# Substitutions in an antibody Fv against a LuxR-related regulator

The target was a LuxR C-terminal-related transcriptional regulator from Actinomycetes, possibly a single domain of it.

Target sequence: MSTNSRTASLDAPALSPRERQIMIEWILSDRKSDVCGKLHIAPGTMNSHLSRIREKYDRVGRPAPTKAALLARALQDGYLDLHQL

Starting Fv, numbered sequentially along each chain: VH: EVQLVESGPALVKPTQTLTLTCSFSGFSLSTSIIIISWIRQPPGKALEWLALILMVGDAEYITYSSSLKTRLTISKDTSKSQVVLTMTNMDPVDTATYYCARMARLGDDRGLVLDLWGRGTLVTVSS VL: QPVLTQPPSASGTPGQRVTISCSGSSSNIGFSGVSWYQQVPGTAPKLLIYGNNNRPSGVPDRFSGSKSATSASLAISGLQSEDEADYYCAANSSNPNDFYVFGGGTKLTVL

All structures were computed, and whether binding rose, fell or held was likewise predicted rather than measured.

## Light Phe31→Ile

We began in CDR-L1, where light Phe31 rested against the target's His83. With isoleucine there, predicted affinity improved, and this candidate became the parent, the design to beat.

Ile31 still met the histidine, but the pose shifted. Heavy Ile33 gained target Ala68 and heavy Arg110 gained target Gln84 and Leu85, while several other contacts lapsed. The smaller side chain perhaps let the Fv settle differently.

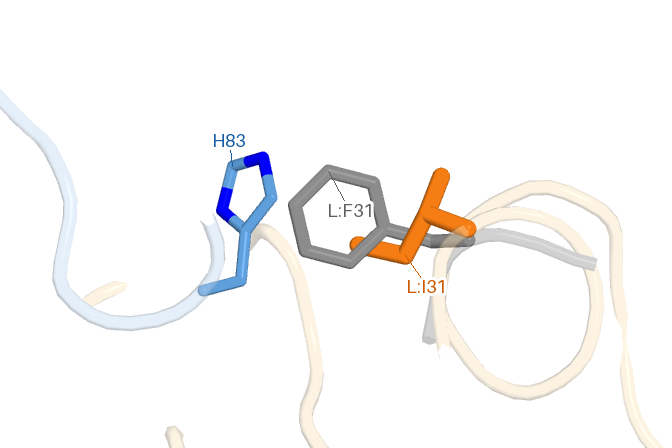
Light Phe31→Ile by target His83, with the old binder laid onto the new pose; the old side chain is gray, the new one orange and target residues blue. In every panel, a dashed line is a polar contact in that particular model; the description keeps to bonds found in a majority of the models.

## Heavy Val56→Thr and Ala59→Val

In CDR-H2, heavy Val56 lay against target Ala68, and heavy Ala59 grazed target Ala72 and Arg73. Incorporating both substitutions boosted predicted affinity, and the pair was carried forward.

Thr56 kept its contact, Val59 packed against both its neighbors, and heavy Thr73 gained a hydrogen bond to target Arg6. Valine plausibly filled space along the helix, though neither substitution was tested alone.

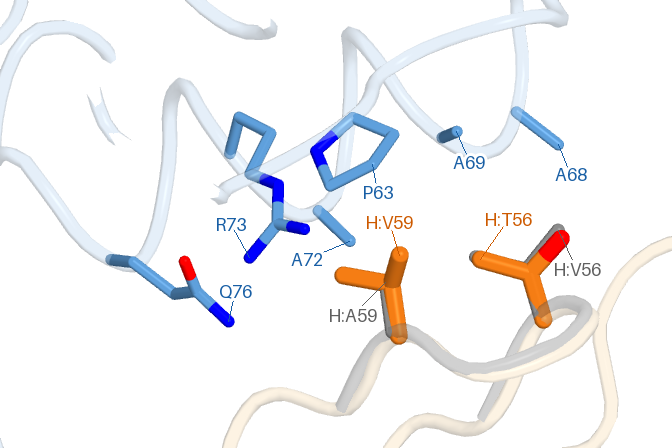
Heavy Val56→Thr and Ala59→Val near target Ala68, Ala72 and Arg73.

## Heavy Asp58→Glu and light Asn92→Ile

Heavy Asp58 had no stable partner, and light Asn92 in CDR-L3 only brushed target His83. The computed verdict was strongly detrimental, so the parent stayed.

The Fv adopted a different pose, with Glu58 still unengaged and Ile92 just reaching target Ala72. These contacts did not reveal which substitution was responsible.

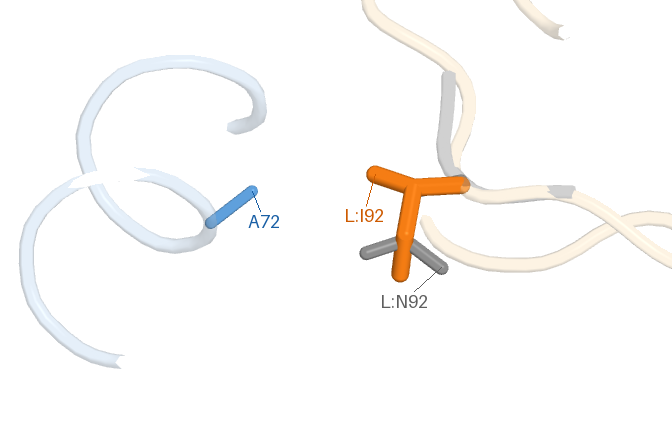
Light Asn92→Ile near target Ala72, with the old binder laid onto the new pose.

## Light Phe99→Pro

Light Phe99 in CDR-L3 touched both Leu82 and His83 of the target. With proline, predicted affinity went up, and this became the parent.

Pro99 kept only the leucine contact, while light Asn92 returned to the histidine. Heavy Arg110 left target Gln84 and hydrogen-bonded to the backbone of target Leu28. A compact, rigid residue may have made room or steadied the loop.

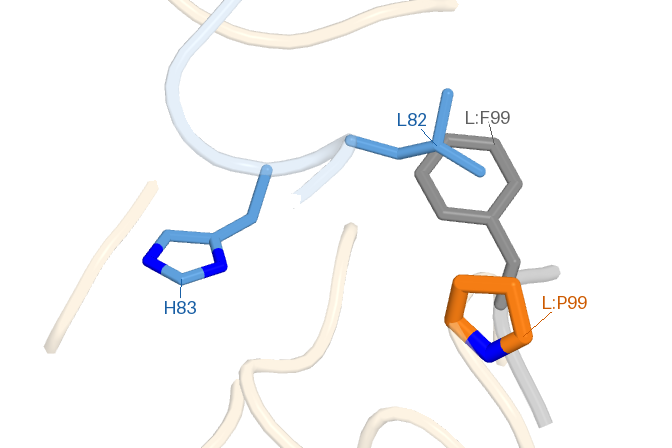
Light Phe99→Pro beside target Leu82 and His83.

## Light Ile31→Phe

The next candidate restored phenylalanine where light Ile31 met target His83. It underperformed the parent in predicted binding and was dropped.

The ring touched the same histidine, and heavy Tyr64 even gained target Ser5. The contacts offered no explanation, but phenylalanine had now trailed isoleucine in two backgrounds.

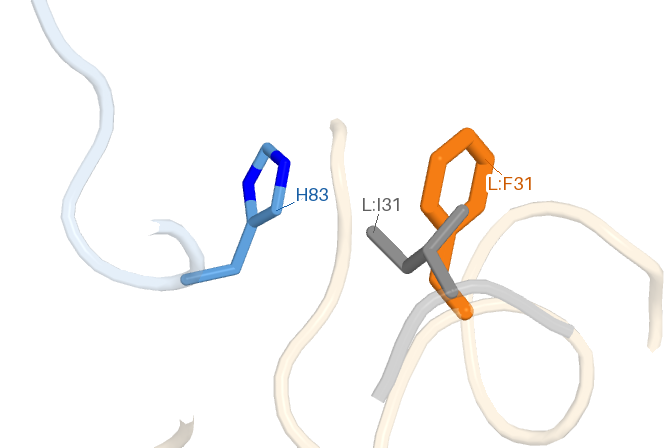
Light Ile31→Phe beside target His83.

## Heavy Glu60→Asp and Tyr61→Asp

In CDR-H2, the backbone of heavy Glu60 hydrogen-bonded to target Gln76. Heavy Tyr61 lay across target Leu75, Gln76 and Leu82 and hydrogen-bonded to target Ser2. Predicted affinity diminished sharply, and we kept the parent.

Asp60 preserved the backbone bond. Asp61 formed a salt bridge with target Arg6 but lost Ser2 and Leu82, and the backbone bonds from heavy Lys69 and Leu72 to that arginine disappeared. Losing the ring seemed the likelier cause, although the substitutions came together.

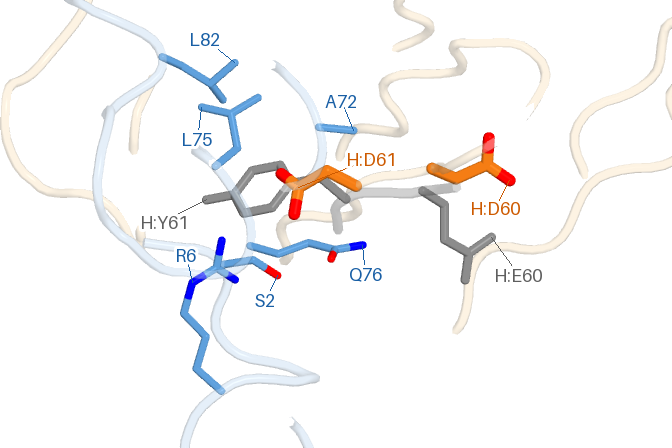
Heavy Glu60→Asp and Tyr61→Asp near target Arg6, Leu75, Gln76 and Leu82.

## Heavy Leu54→Asp

Heavy Leu54 in CDR-H2 sat against target Ala72. Introducing aspartate greatly reduced predicted affinity, and the candidate was set aside.

No reliable pose emerged, so there were no new contacts to interpret. A charge was probably costly against this nonpolar helix face.

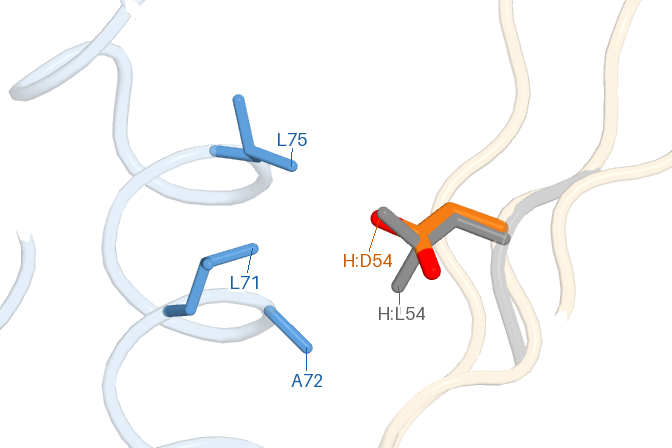
Heavy Leu54→Asp laid onto the parent's pose, near target Leu71, Ala72 and Leu75.

## Light Ile31→Asn

Here a polar amide replaced light Ile31, the neighbor of target His83. The computed effect was inconsequential, and isoleucine stayed.

Asn31 hardly reached the histidine, and heavy Arg110 lost its bond to target Leu28. Avoiding a bulky ring here apparently mattered more than close packing.

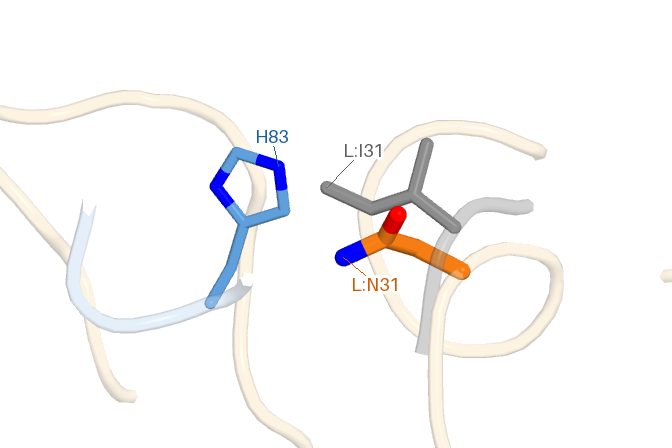
Light Ile31→Asn near target His83.

## Light Asn92→Asp and Pro99→Gln

Light Asn92 contacted target His83, and light Pro99 contacted target Leu82. Under this pair, predicted affinity went down steeply, and neither was kept.

Asp92 held the histidine, but Gln99 only skimmed the leucine. Heavy Tyr61 also lost that leucine, and heavy Arg110 lost its bond to target Leu28. Looser packing around Leu82 was one possible cause, and the new charge another.

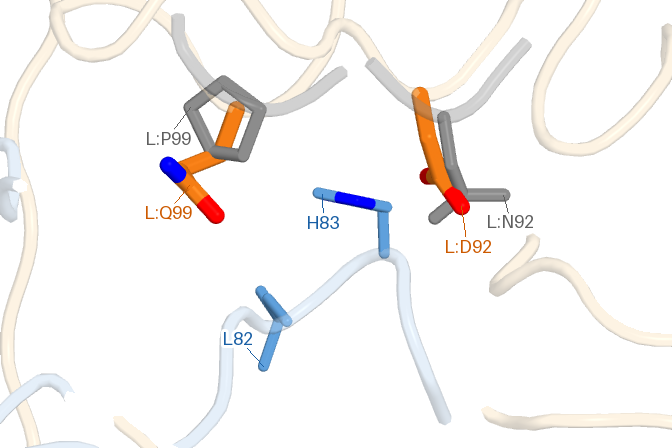
Light Asn92→Asp and Pro99→Gln by target Leu82 and His83.

## Heavy Gly111→Asn

Heavy Gly111 in CDR-H3 shared a backbone-to-backbone hydrogen bond with the target's terminal Leu85. The asparagine candidate roughly matched the parent in predicted binding and did not replace it.

That bond was lost, but heavy Arg110 found the backbone of target Gln84, which may have compensated.

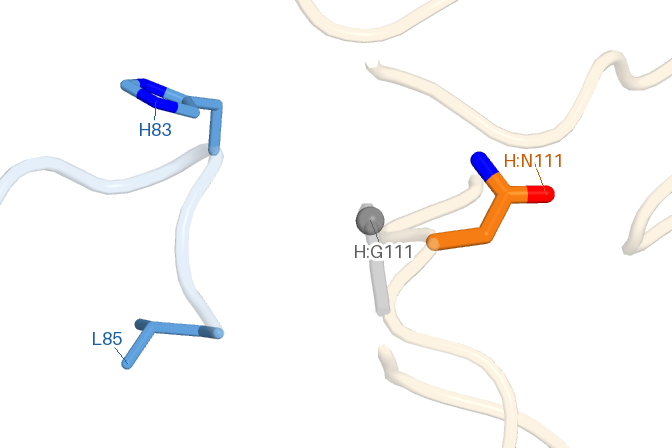
Heavy Gly111→Asn near target His83 and Leu85.

## Heavy Leu54→Trp

We returned to heavy Leu54, against target Ala72, with tryptophan. Predicted affinity fell far below that of the parent, which remained.

Trp54 reached target Leu71, Ala72 and Leu75, but the pose shifted. Heavy Ile33 lost target Ala68, and heavy Arg110 lost its bond to target Leu28. Taken with the aspartate, this suggested a site needing a nonpolar residue of moderate size.

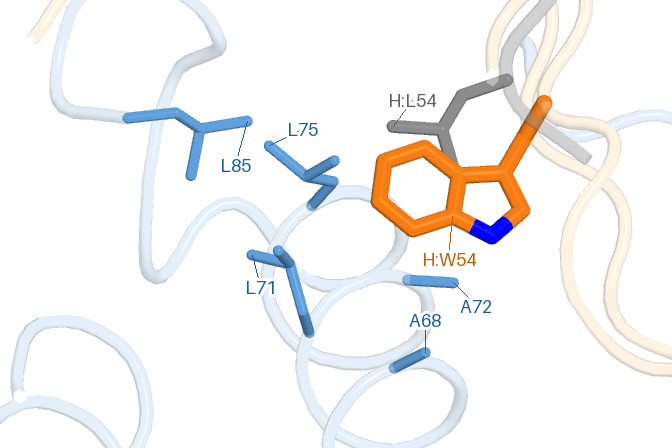
Heavy Leu54→Trp by target Leu71, Ala72 and Leu75.

## Heavy Leu112→Lys

Heavy Leu112 in CDR-H3 nestled against target Leu82. Incorporating lysine reduced predicted affinity, so leucine stayed.

Lys112 kept that contact and hydrogen-bonded to the backbone of target Leu82 and Leu85. However, heavy Tyr61, heavy Gly111 and light Asn92 each lost a contact with the target's tail. The new bonds apparently did not repay disturbing this cluster.

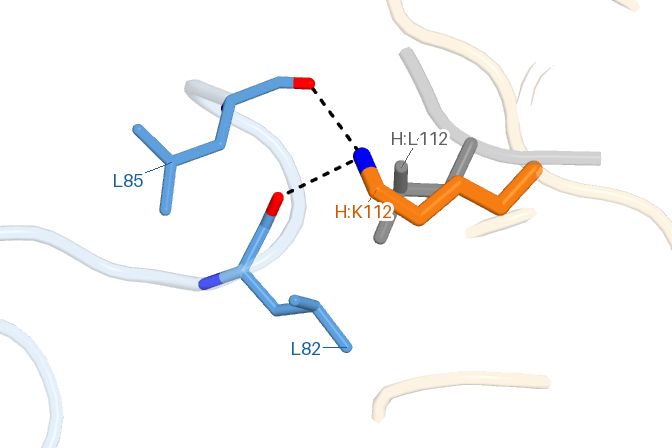
Heavy Leu112→Lys beside target Leu82 and Leu85.

## Heavy Tyr61→Glu

This time heavy Tyr61, which linked target Ser2, Leu75, Gln76 and Leu82, changed alone. The computed verdict on glutamate was severely detrimental, and the parent stood.

Glu61 kept target Leu75 and Gln76 but lost the other partners, and contacts from heavy Arg110 and light Asn92 lapsed too. A flexible acid seemed unable to span the leucines as the ring had.

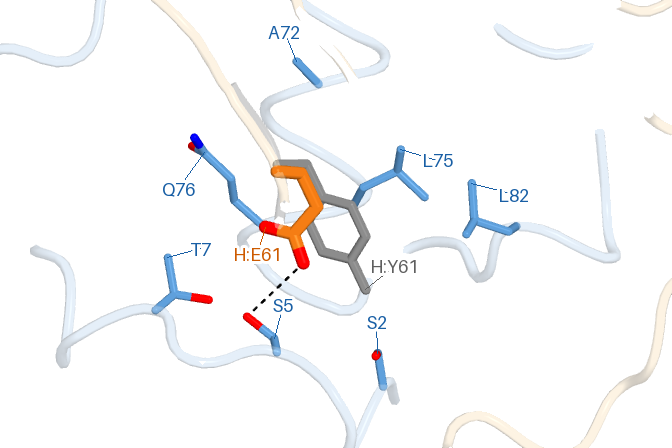
Heavy Tyr61→Glu near target Ser2, Leu75, Gln76 and Leu82.

## Heavy Leu52→Val

Heavy Leu52 in CDR-H2 also leaned on target Leu82. With valine, predicted affinity held steady, and the parent was retained.

The shorter side chain scarcely reached that leucine, while heavy Leu54 gained target Leu71, perhaps offsetting the loss.

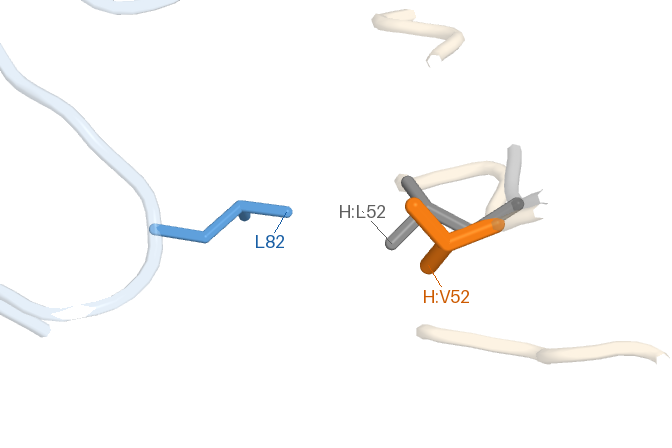
Heavy Leu52→Val near target Leu82.

## Heavy Gly111→Tyr and light Asn97→Asp

Heavy Gly111 bonded to the backbone of target Leu85, while light Asn97 in CDR-L3 hydrogen-bonded to target Thr3 and Asn4. The candidate underperformed in predicted binding and was discarded.

Neither new residue held a lasting contact, although heavy Arg105 and Arg110 picked up the backbone of target Leu85. Aspartate lacks asparagine's side-chain hydrogen-bond donor, which may have mattered, but so may the tyrosine's bulk.

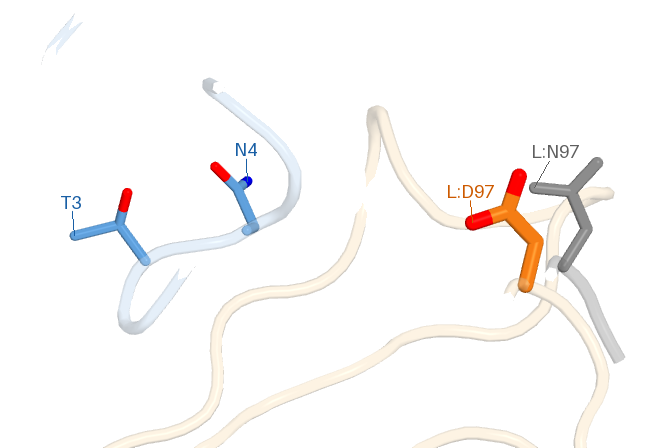
Light Asn97→Asp near target Thr3 and Asn4.

## Heavy Leu52→Phe and Tyr61→Trp

Heavy Leu52 and Tyr61 both met target Leu82, the tyrosine also engaging target Ser2, Leu75 and Gln76. Predicted affinity diminished, leaving the parent in place.

Both new rings kept the packing, and Trp61 exchanged the serine bond for one to the backbone of target Leu75. Light Pro99 lost target Leu82, and heavy Lys69 and Leu72 lost target Arg6. Together, the larger residues may have crowded the site.

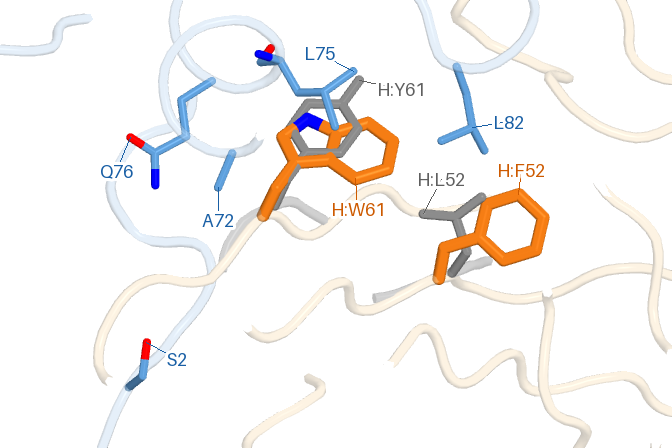
Heavy Leu52→Phe and Tyr61→Trp near target Leu75, Gln76 and Leu82.

## Light Ser93→Arg

Light Ser93 in CDR-L3 had only glancing contact with target His83. Incorporating arginine hardly altered predicted affinity, and serine stayed.

Arg93 remained just as peripheral, probably explaining the tolerance. Heavy Lys69 and Leu72 lost their bonds to target Arg6 without evident cost.

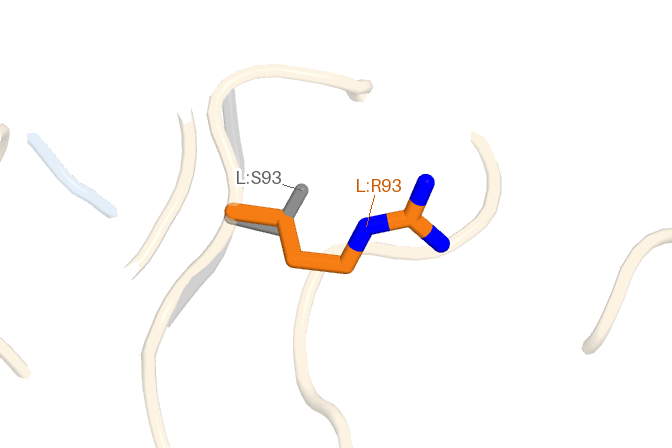
Light Ser93→Arg, with no target residue close enough to be drawn.

## Heavy Tyr61→Lys

A positive charge replaced heavy Tyr61, the bridge between target Ser2, Leu75, Gln76 and Leu82. The computed verdict was strongly detrimental, and tyrosine stayed.

Like glutamate, Lys61 kept target Leu75 and Gln76 but lost Ser2 and Leu82. Since both charges fared poorly, the missing tyrosine probably mattered more than the sign of the charge.

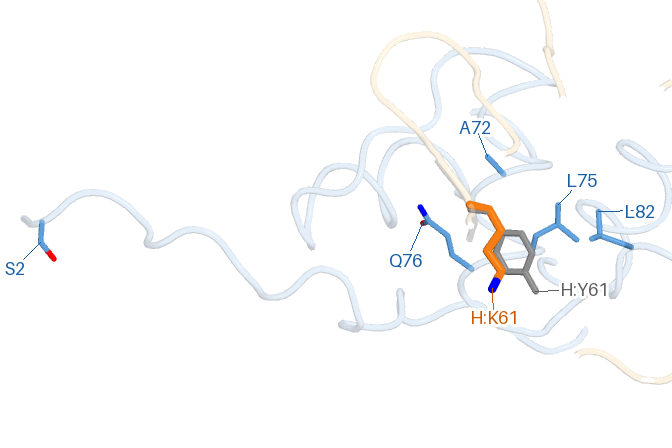
Heavy Tyr61→Lys near target Ser2, Leu75, Gln76 and Leu82.

## What this target wants from a binder

The best design combined light Phe31→Ile and Phe99→Pro with heavy Val56→Thr and Ala59→Val. Its interface was confidently modelled, and its predicted binding far exceeded that of the starting Fv.

Final sequence: VH: EVQLVESGPALVKPTQTLTLTCSFSGFSLSTSIIIISWIRQPPGKALEWLALILMTGDVEYITYSSSLKTRLTISKDTSKSQVVLTMTNMDPVDTATYYCARMARLGDDRGLVLDLWGRGTLVTVSS VL: QPVLTQPPSASGTPGQRVTISCSGSSSNIGISGVSWYQQVPGTAPKLLIYGNNNRPSGVPDRFSGSKSATSASLAISGLQSEDEADYYCAANSSNPNDPYVFGGGTKLTVL

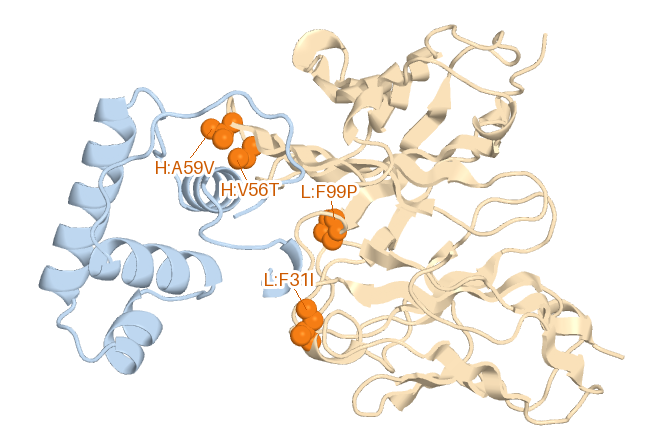
The final complex, with the target pale blue, the binder pale orange and side chains that differ from the start as orange spheres.

The predictions favored modestly sized, uncharged residues against the target helix from Ala68 to Gln76: heavy Ile33, Leu54, and the Thr56 and Val59 pair. Heavy position 54 accepted neither an acid nor a large ring.

Around target Leu82, they favored tyrosine at heavy 61, leucine at heavy 112, leucine or valine at heavy 52, and proline over phenylalanine at light 99. Beside target His83, isoleucine or asparagine suited light 31. Light Asn92 and Asn97 seemed worth keeping, though they were only changed in pairs. Heavy 111 tolerated asparagine, and light 93 tolerated arginine.

Above all, the predictions disfavored charge in the nonpolar core and bulk that displaced neighbors, even when the new residue made extra contacts of its own.